A nanobody against a Sphingomonas TonB C-terminal domain-containing protein

The target was a TonB C-terminal domain-containing protein from an unclassified Sphingomonas, and the sequence used may represent only one domain of it. Its site combined a stretch of strand surface with neighbouring loops. All structures and outcomes here were computed rather than measured, and each verdict on binding rested on how a predicted interface was rated.

Target sequence: MICSMIAPALLAAACAELPPQPVTAGVRLHHWTRTGPLRLRADKVVEDSRCPMNARCIHAGRAIVRVTIRDGRKPRSLDLTLGEPARVGGWTVTLVAVSPEKMAGQQRPPAPYRFAFQVSR

Starting nanobody: EVQLVESGGGLVQAGGSLRLSCAASGSLSGITSMGWYRQAPGKQRVVVASITNYGITHYSNSVKGRFTISRDNAKNTVYLQMNSLKPEDTAVYYCWLRLSSGDSYWGQGTQVTVSS

Co-folded model of the target and the binder:
């Protein structure tokens, strides 16, 4: 933050950080949730090639989740790649977390997927 | 380079508690998740618990309700509160983290021994 000066209450208010971007975490597959002005539903994990937590990989891999987004109008379907912002209408939607992480040597995931989405202008 | 240092392990009687800590240092360009796995002698590594930078937690069924993971982002530290310990919890516990780059790192481990 560039405003770290000691200031009176009025100046401190003027140096306040911008409000946090809305994030909705713990989102489950096939369940609608609200993130900011949008409703989202994670429909499918299209790809999860992330490097397992207990391995070294040449490539970090990626996670891609298909979502349906509704802003009060017709729903839209798109694929979100973890960490990559996408434009939807006048909004930017980002898949910011996919959990659990992968562990090499396991034949199936230890827990159901949970997601976090961030919506910003 | 990233270094992870576990602490808080030791010998404890069944039913007791321990708190593990893991501090990360080095080139930390955004930690997206942290967690713990364990390995008992002669057994495979198993996930214990994980937490993301957005507070999403996961626990293995064997520790759910007994262990609690938390993190202090300002200190780049993850904690594992282990209550109601059982001899089956005896293992070397390793912390790990994942950076926004997708790279992961793990520590040298700390021994937890639960006597009956």
């Amino acid at each position: 933050m560039i405003c770290s000066m000691i200031a009176p209450a009025l100046l401190a208010a003027a140096c306040a950080e911008l409000p946090p971007q809305p994030v909705t975490a713990g989102v489950r597959l096939h369940h609608w949730t609200r993130t900011g002005p949008l409703r989202l539903r994670a429909d499918k994990v299209v790809e999860d090639s992330r490097c397992p937590m207990n391995a070294r990989c040449i490539h970090a891999g990626r996670a891609i989740v298909r979502v349906t987004i509704r802003d009060g109008r017709k729903p839209r379907s798109l694929d979100l790649t973890l960490g990559e912002p996408a434009r939807v209408g006048g909004w930017t939607v980002t898949l910011v977390a996919v959990s659990p992480e992968k562990m090499a040597g396991q034949q199936r995931p230890p827990a159901p997927y949970r997601f976090a989405f961030q919506v910003s202008r | 380079e990233v270094q992870l240092v576990e602490s808080g392990g030791g010998l404890v009687q069944a039913g007791g508690s321990l708190r593990l800590s893991c501090a990360a240092s080095g080139s930390l360009s955004g930690i997206t998740s942290m967690g713990w796995y364990r390995q008992a002698p002669g057994k495979q590594r198993v996930v214990v618990a994980s937490i993301t930078n957005y507070g999403i937690t996961h626990y293995s069924n064997s520790v759910k309700g007994r262990f609690t993971i938390s993190r202090d982002n300002a200190k780049n530290t993850v904690y594992l509160q282990m209550n109601s310990l059982k001899p089956e919890d005896t293992a070397v516990y390793y912390c790990w983290l994942r950076l926004s780059s997708g790279d992961s790192y793990w520590g040298q481990g700390t021994q937890v021994t639960v006597s009956s």

Residues are numbered sequentially along each chain, not by an antibody scheme. In the starting model, the binder's CDR2 lay on the strands, with Tyr54 against target Val23, Val96 and Ala116, and Ile56 against target Ala25, Ser99 and Arg114. CDR3 faced the loops carrying target Cys51, Met53 and Glu101, while framework residues Tyr37 and Val47 met target Met103. Each candidate was made from the running best, initially this design, and compared with it.

1. Arg98Lys, in the binder's CDR3, gave a predicted loss. Arginine had formed a hydrogen bond to the backbone of target Cys51 and a salt bridge with target Glu101. Lysine kept both and added packing on target Met53, so the contacts alone did not explain the result. Arginine's broad guanidinium group may bridge the two partners better than a single amino group.

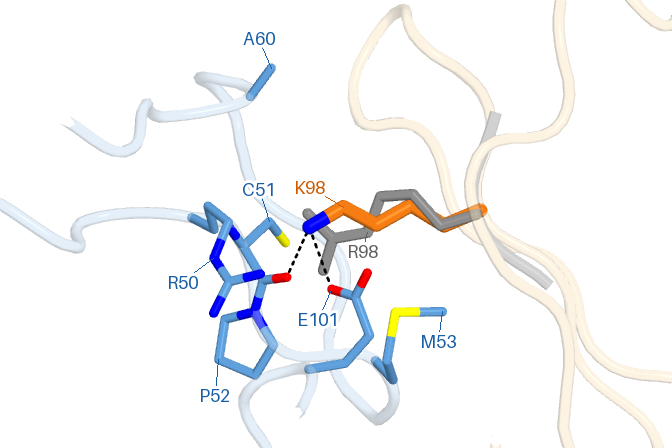
Arg98Lys near target Cys51, Met53 and Glu101, with the old side chain gray, the new one orange and target residues blue. Dashes in these pictures mark polar contacts in a single prediction; the text follows the consensus of the predictions, so the two can differ.

2. Thr52Tyr and His58Tyr, both in CDR2, together produced a predicted gain and became part of the running best. Thr52 had only grazed target Ser99, whereas Tyr52 rested on target Ala97 and hydrogen-bonded to Ser99 and Glu101. Position 58 exchanged target Pro100 and Ala111 for Ser99, Pro100 and Arg114. The pose shifted, bringing binder Ile56 onto target Val23, Val96 and Ala116 and separating binder Ser33 from target Glu101. Tyrosine offers both a packing surface and a hydroxyl, which plausibly suited this partly polar patch, but neither substitution could take the credit alone.

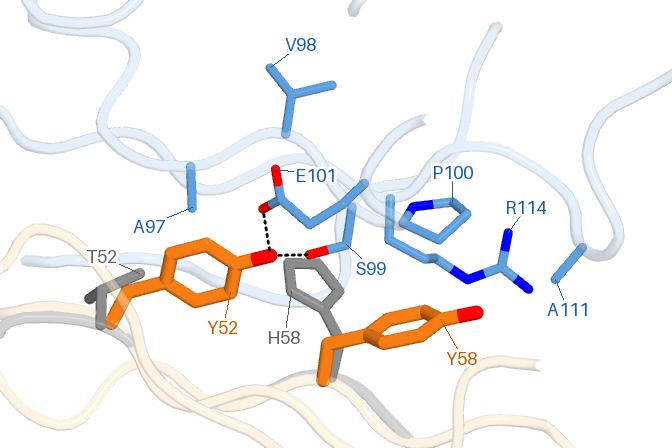
Thr52Tyr and His58Tyr near target Ala97, Ser99, Glu101 and Arg114, with the old binder laid onto the new pose.

3. A predicted gain came from Leu99Lys in CDR3, and it was carried forward. Neither side chain made steady contact with the target, leaving the improvement unexplained by contacts. An indirect effect on the loop was possible.

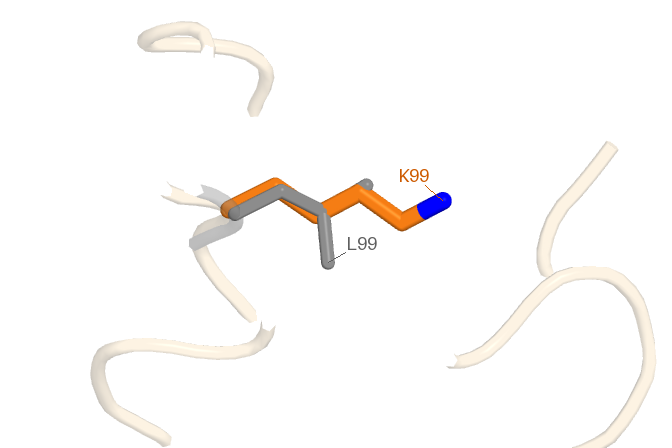
Leu99Lys, with no target residue close enough to be drawn.

4. Ser100Thr with Ser104Tyr, both in CDR3, brought a large predicted loss. Position 100 brushed target Ala60 in either form. Ser104 had lain against target Met53, and tyrosine added packing on target Pro52 and Glu101 and a hydrogen bond to the latter. However, binder Tyr37, Gln44 and Val47 lost their respective contacts with target Met103, Gln106 and Pro100. The ring may have made its local contacts at the framework's expense, although the two substitutions were not separated here.

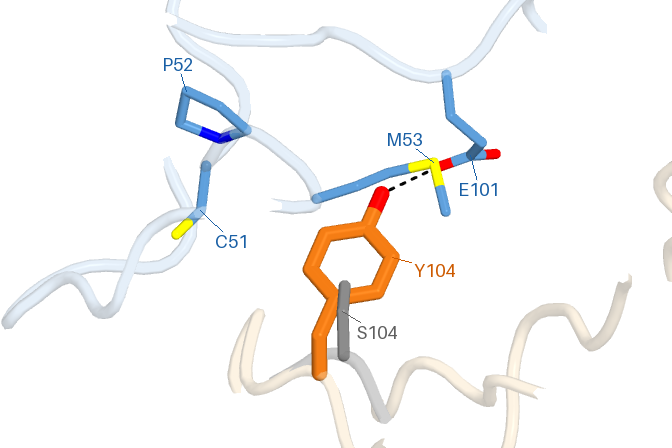
Ser104Tyr beside target Pro52, Met53 and Glu101.

5. Pairing Thr57Ala with Tyr58Arg in CDR2 led to a predicted loss. Position 57 gave up only a faint touch on target Ala25. Arg58 retained the tyrosine's packing on target Ser99 and Arg114 and added hydrogen bonds to Ser99 and the Pro112 backbone, but it placed a positive charge next to Arg114. Repulsion may have offset the new bonds, and binder Tyr52 also lost its hydrogen bond to target Ser99.

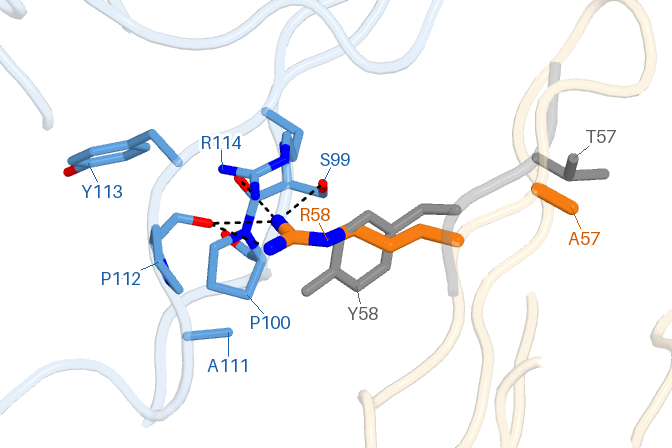
Thr57Ala and Tyr58Arg near target Ser99, Pro112 and Arg114.

6. Ile56Ser, in CDR2, left predicted binding essentially unchanged, and isoleucine stayed. It had covered target Val23, Val96 and Ala116, a nonpolar patch that the small, polar serine scarcely reached. Binder Tyr54 picked up contact with target Val96, which may have compensated.

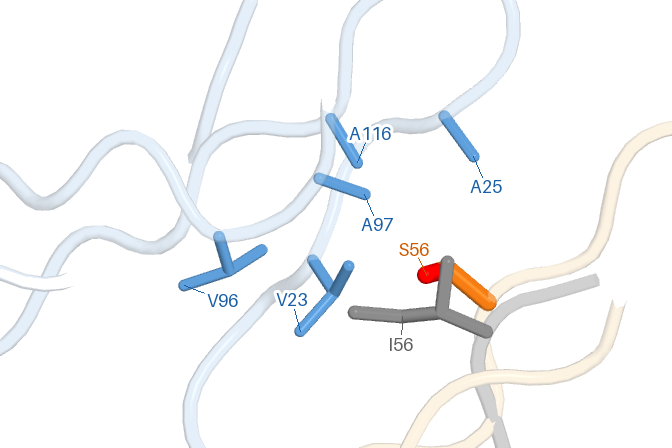
Ile56Ser over target Val23, Val96 and Ala116.

7. No appreciable predicted change followed Asp103Thr in CDR3, and it was not adopted. Neither residue held a steady contact with the target, so the negative charge here appeared to matter little.

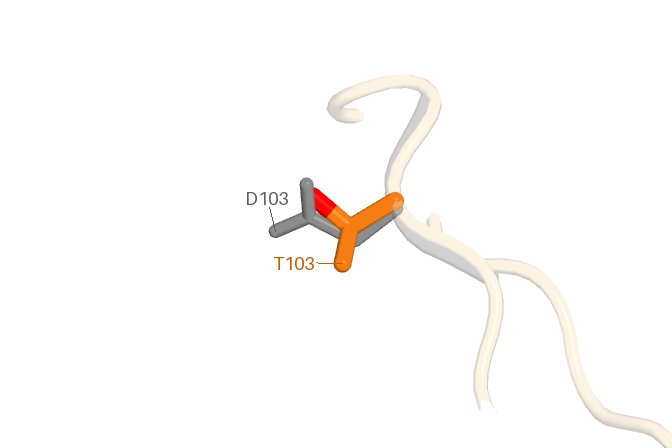
Asp103Thr, with no target residue near enough to show.

8. Tyr52Ile caused a large predicted loss. The binder's tyrosine had packed on target Ala97 and hydrogen-bonded to Ser99 and Glu101. With isoleucine, the complex could not be modelled with confidence, so no new contacts could be trusted. Ring, reach and hydroxyl had all gone at once, and any of them might have mattered.

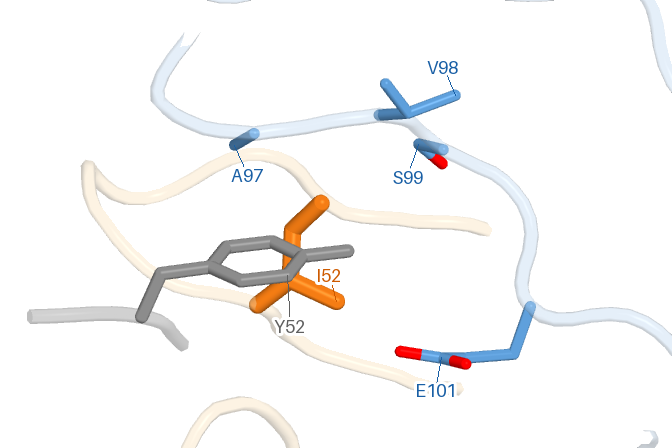
Tyr52Ile near target Ala97, Ser99 and Glu101.

9. For Arg98Leu, the predicted loss was large. Arginine in the running best engaged the target's Cys51 backbone, Met53 and Glu101, while leucine only skimmed Glu101. A short hydrocarbon side chain can supply neither a hydrogen bond nor a salt bridge, which probably accounted for the drop.

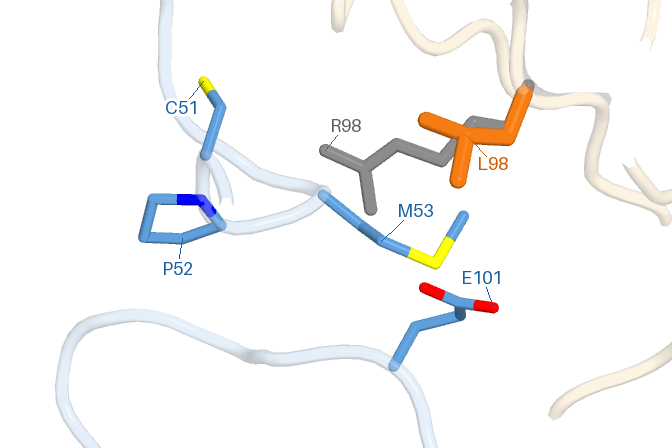
Arg98Leu near target Cys51, Met53 and Glu101.

10. Tyr52Phe resulted in a large predicted loss. Phenylalanine packed on target Ser99, Pro100 and Glu101, but left Ala97 and could not make the tyrosine's hydrogen bonds to Ser99 and Glu101. The pose moved, and binder Gln44 and Arg45 parted from target Gln106. Since only a hydroxyl had been removed, this comparison, along with Ile52, suggested that the hydroxyl helped fix the binder's position.

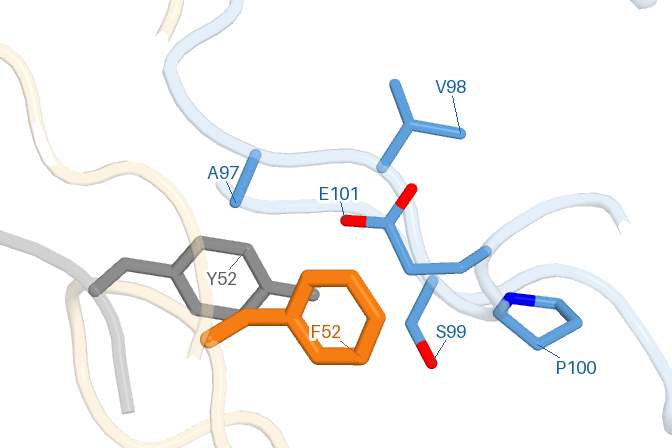
Tyr52Phe beside target Ala97, Ser99, Pro100 and Glu101.

11. The CDR3 pair Arg98Tyr and Ser101Trp registered a predicted loss. Tyr98 preserved the hydrogen bond to the target's Cys51 backbone and the packing on Met53, but not the salt bridge with Glu101. Binder Trp101, despite its size, only brushed target Ala60, much as serine had brushed His59 and Ala60. The missing charge was a reasonable explanation, though the tryptophan's share was unknown.

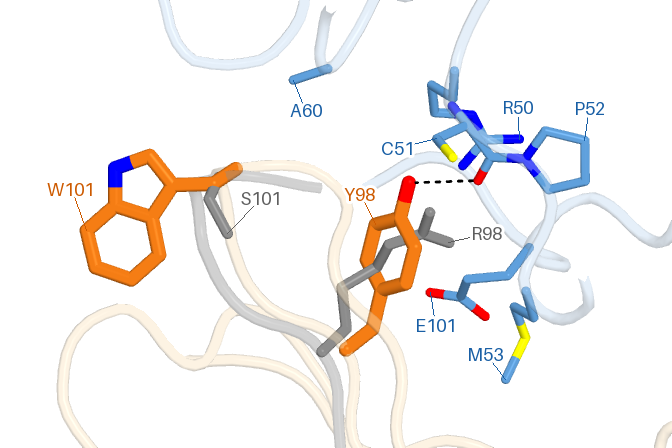
Arg98Tyr and Ser101Trp near target Cys51, Met53, Ala60 and Glu101.

12. A predicted loss accompanied Thr57Ile with Tyr58Asp. Ile57 found no steady partner where threonine had grazed target Ala25. Asp58 hydrogen-bonded to target Ser99 but gave up the ring's packing on Ser99 and Arg114, and it formed no salt bridge with that arginine. The pose shifted, and binder Tyr52 left target Ala97. In this pair, an opposite charge did not seem to replace an aromatic surface.

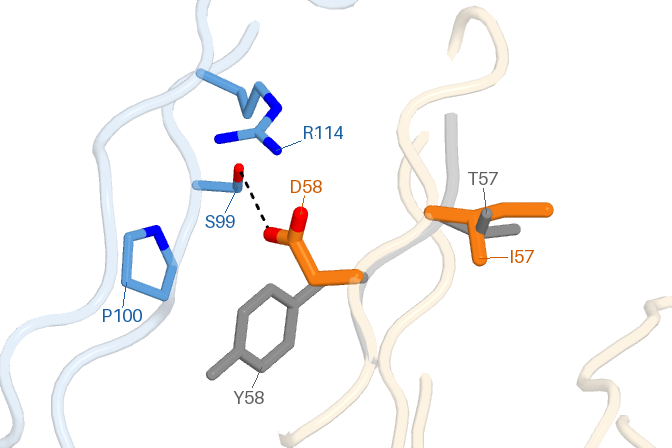
Thr57Ile and Tyr58Asp near target Ser99, Pro100 and Arg114, with the old binder overlaid on the new pose.

13. Tyr58Val, made alone, also gave a predicted loss. Valine still touched target Ser99 but no longer reached Arg114, and binder Tyr52 lost its hydrogen bond to that serine. The larger ring may therefore have served both to cover the arginine and to support the neighbouring tyrosine.

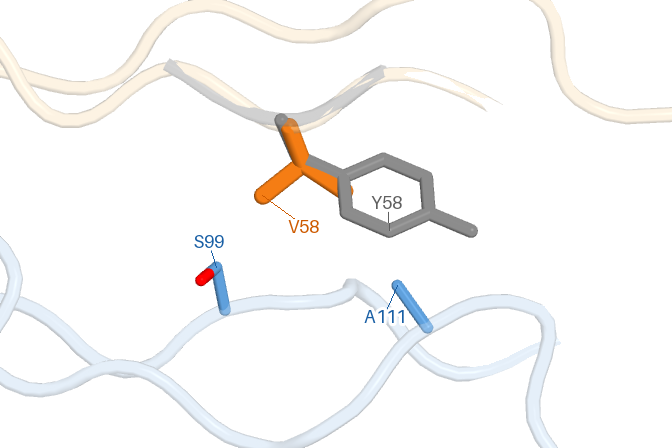
Tyr58Val near target Ser99 and Ala111, with the old binder overlaid on the new pose.

14. Tyr58His, which restored the starting residue, incurred a large predicted loss. Histidine lay on target Ser99 and Pro100 rather than Ser99 and Arg114. The hydrogen bond from binder Tyr52 to target Ser99 disappeared, as did framework contacts with target Gln106 and Pro100. This reversion showed that Tyr58 mattered to the prediction when Tyr52 was present, although the contacts did not clearly explain why histidine cost more than valine.

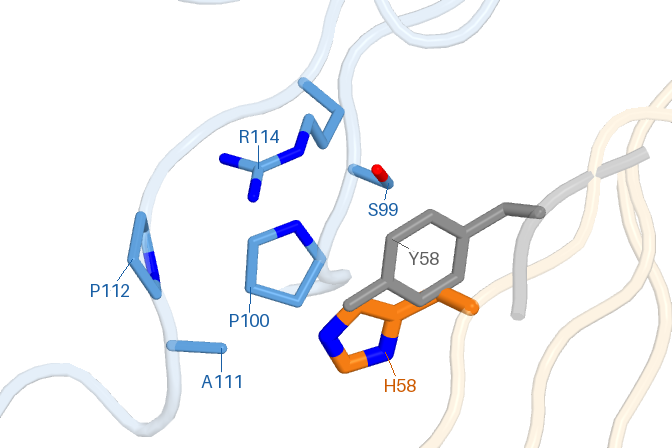
Tyr58His near target Ser99, Pro100 and Arg114.

15. With Ser104Phe came a large predicted loss. Both side chains packed on target Met53, so the ring acquired no new partner. Binder Tyr37, Gln44 and Val47 lost the same contacts as in the candidate carrying Tyr104. This time the substitution stood alone, strengthening the inference that aromatic bulk here disturbed the framework's seating.

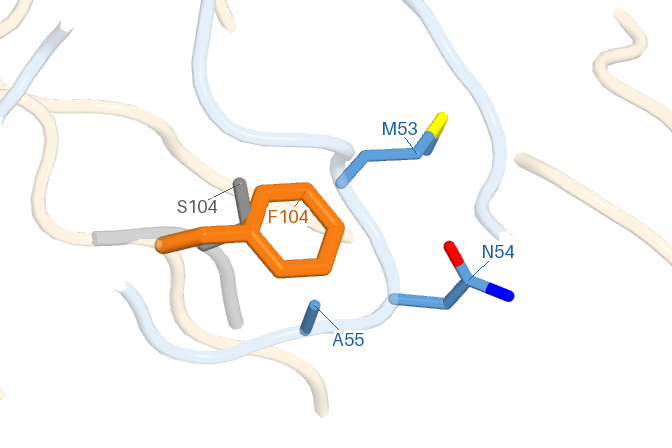
Ser104Phe beside target Met53, Asn54 and Ala55.

16. Tyr54Met, in CDR2, yielded a predicted gain and joined the running best. Although Tyr54 had contacted the strands in the starting design, it no longer had a steady partner by this stage. Methionine packed on target Val96 and Gln118. Its flexible, nonpolar chain probably settled onto that surface more readily than a rigid ring.

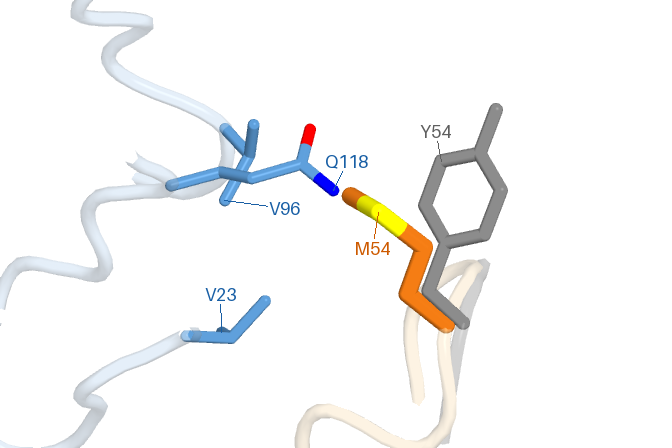
Tyr54Met near target Val23, Val96 and Gln118.

17. Arg98Met produced a large predicted loss. Arginine had linked the target's Cys51 backbone, Met53 and Glu101, and with methionine no reliable binding arrangement emerged. Methionine offers length but lacks a charge and a hydrogen-bond donor in its side chain. As with leucine, the missing polar end was the likely problem.

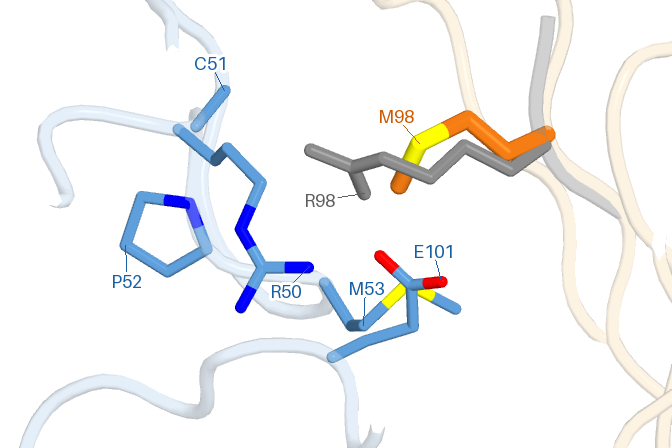
Arg98Met near target Cys51, Met53 and Glu101, with the variant laid onto the earlier design's pose.

18. Ser101Asn, in CDR3, made little predicted difference and was not kept. Both small polar residues only grazed target His59 and Ala60, consistent with a position at the edge of the interface.

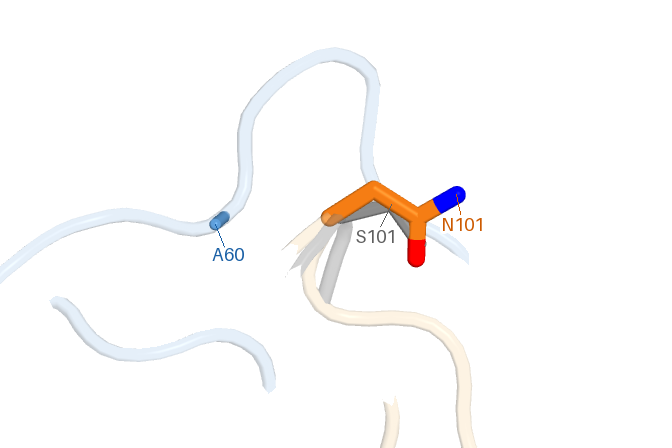
Ser101Asn beside target Ala60.

The overall best was candidate 16, carrying Thr52Tyr, Tyr54Met, His58Tyr and Leu99Lys. It showed a large predicted gain over the start, and its interface was modelled with confidence.

Final nanobody: EVQLVESGGGLVQAGGSLRLSCAASGSLSGITSMGWYRQAPGKQRVVVASIYNMGITYYSNSVKGRFTISRDNAKNTVYLQMNSLKPEDTAVYYCWLRKSSGDSYWGQGTQVTVSS

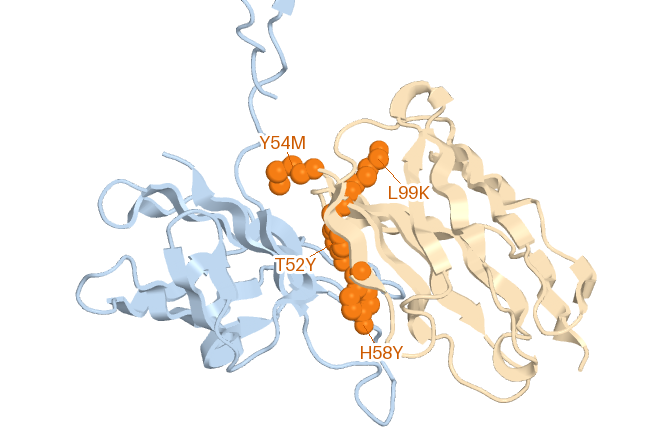
The whole final complex, with the target pale blue, the binder pale orange and side chains that differ from the start as orange spheres.

On the target's strands, the predictions favored two binder tyrosines: Tyr52, with its hydroxyl bonded to target Ser99 and Glu101, and Tyr58, lying across target Ser99, Pro100 and Arg114. They preferred flexible Met54 to tyrosine against target Val96 and Gln118. At the loops, they favored binder Arg98, which joined the target's Cys51 backbone to Glu101, and a small Ser104 beside target Met53. Binder Trp96 and Trp106 also packed on Met53, and framework residues 37, 44, 45 and 47 met target Pro100, Met103 and Gln106, though none of these binder positions was varied. Lys99 was favored in the binder without an evident contact, while its positions 56, 101 and 103 tolerated the single substitutions tried.

The predictions argued against removing the hydroxyl at binder position 52, trading Tyr58 for a smaller or charged residue, and putting an aromatic ring at 104. They also disfavored every replacement tried for Arg98, most strongly the nonpolar side chains unable to hydrogen-bond to the target's backbone.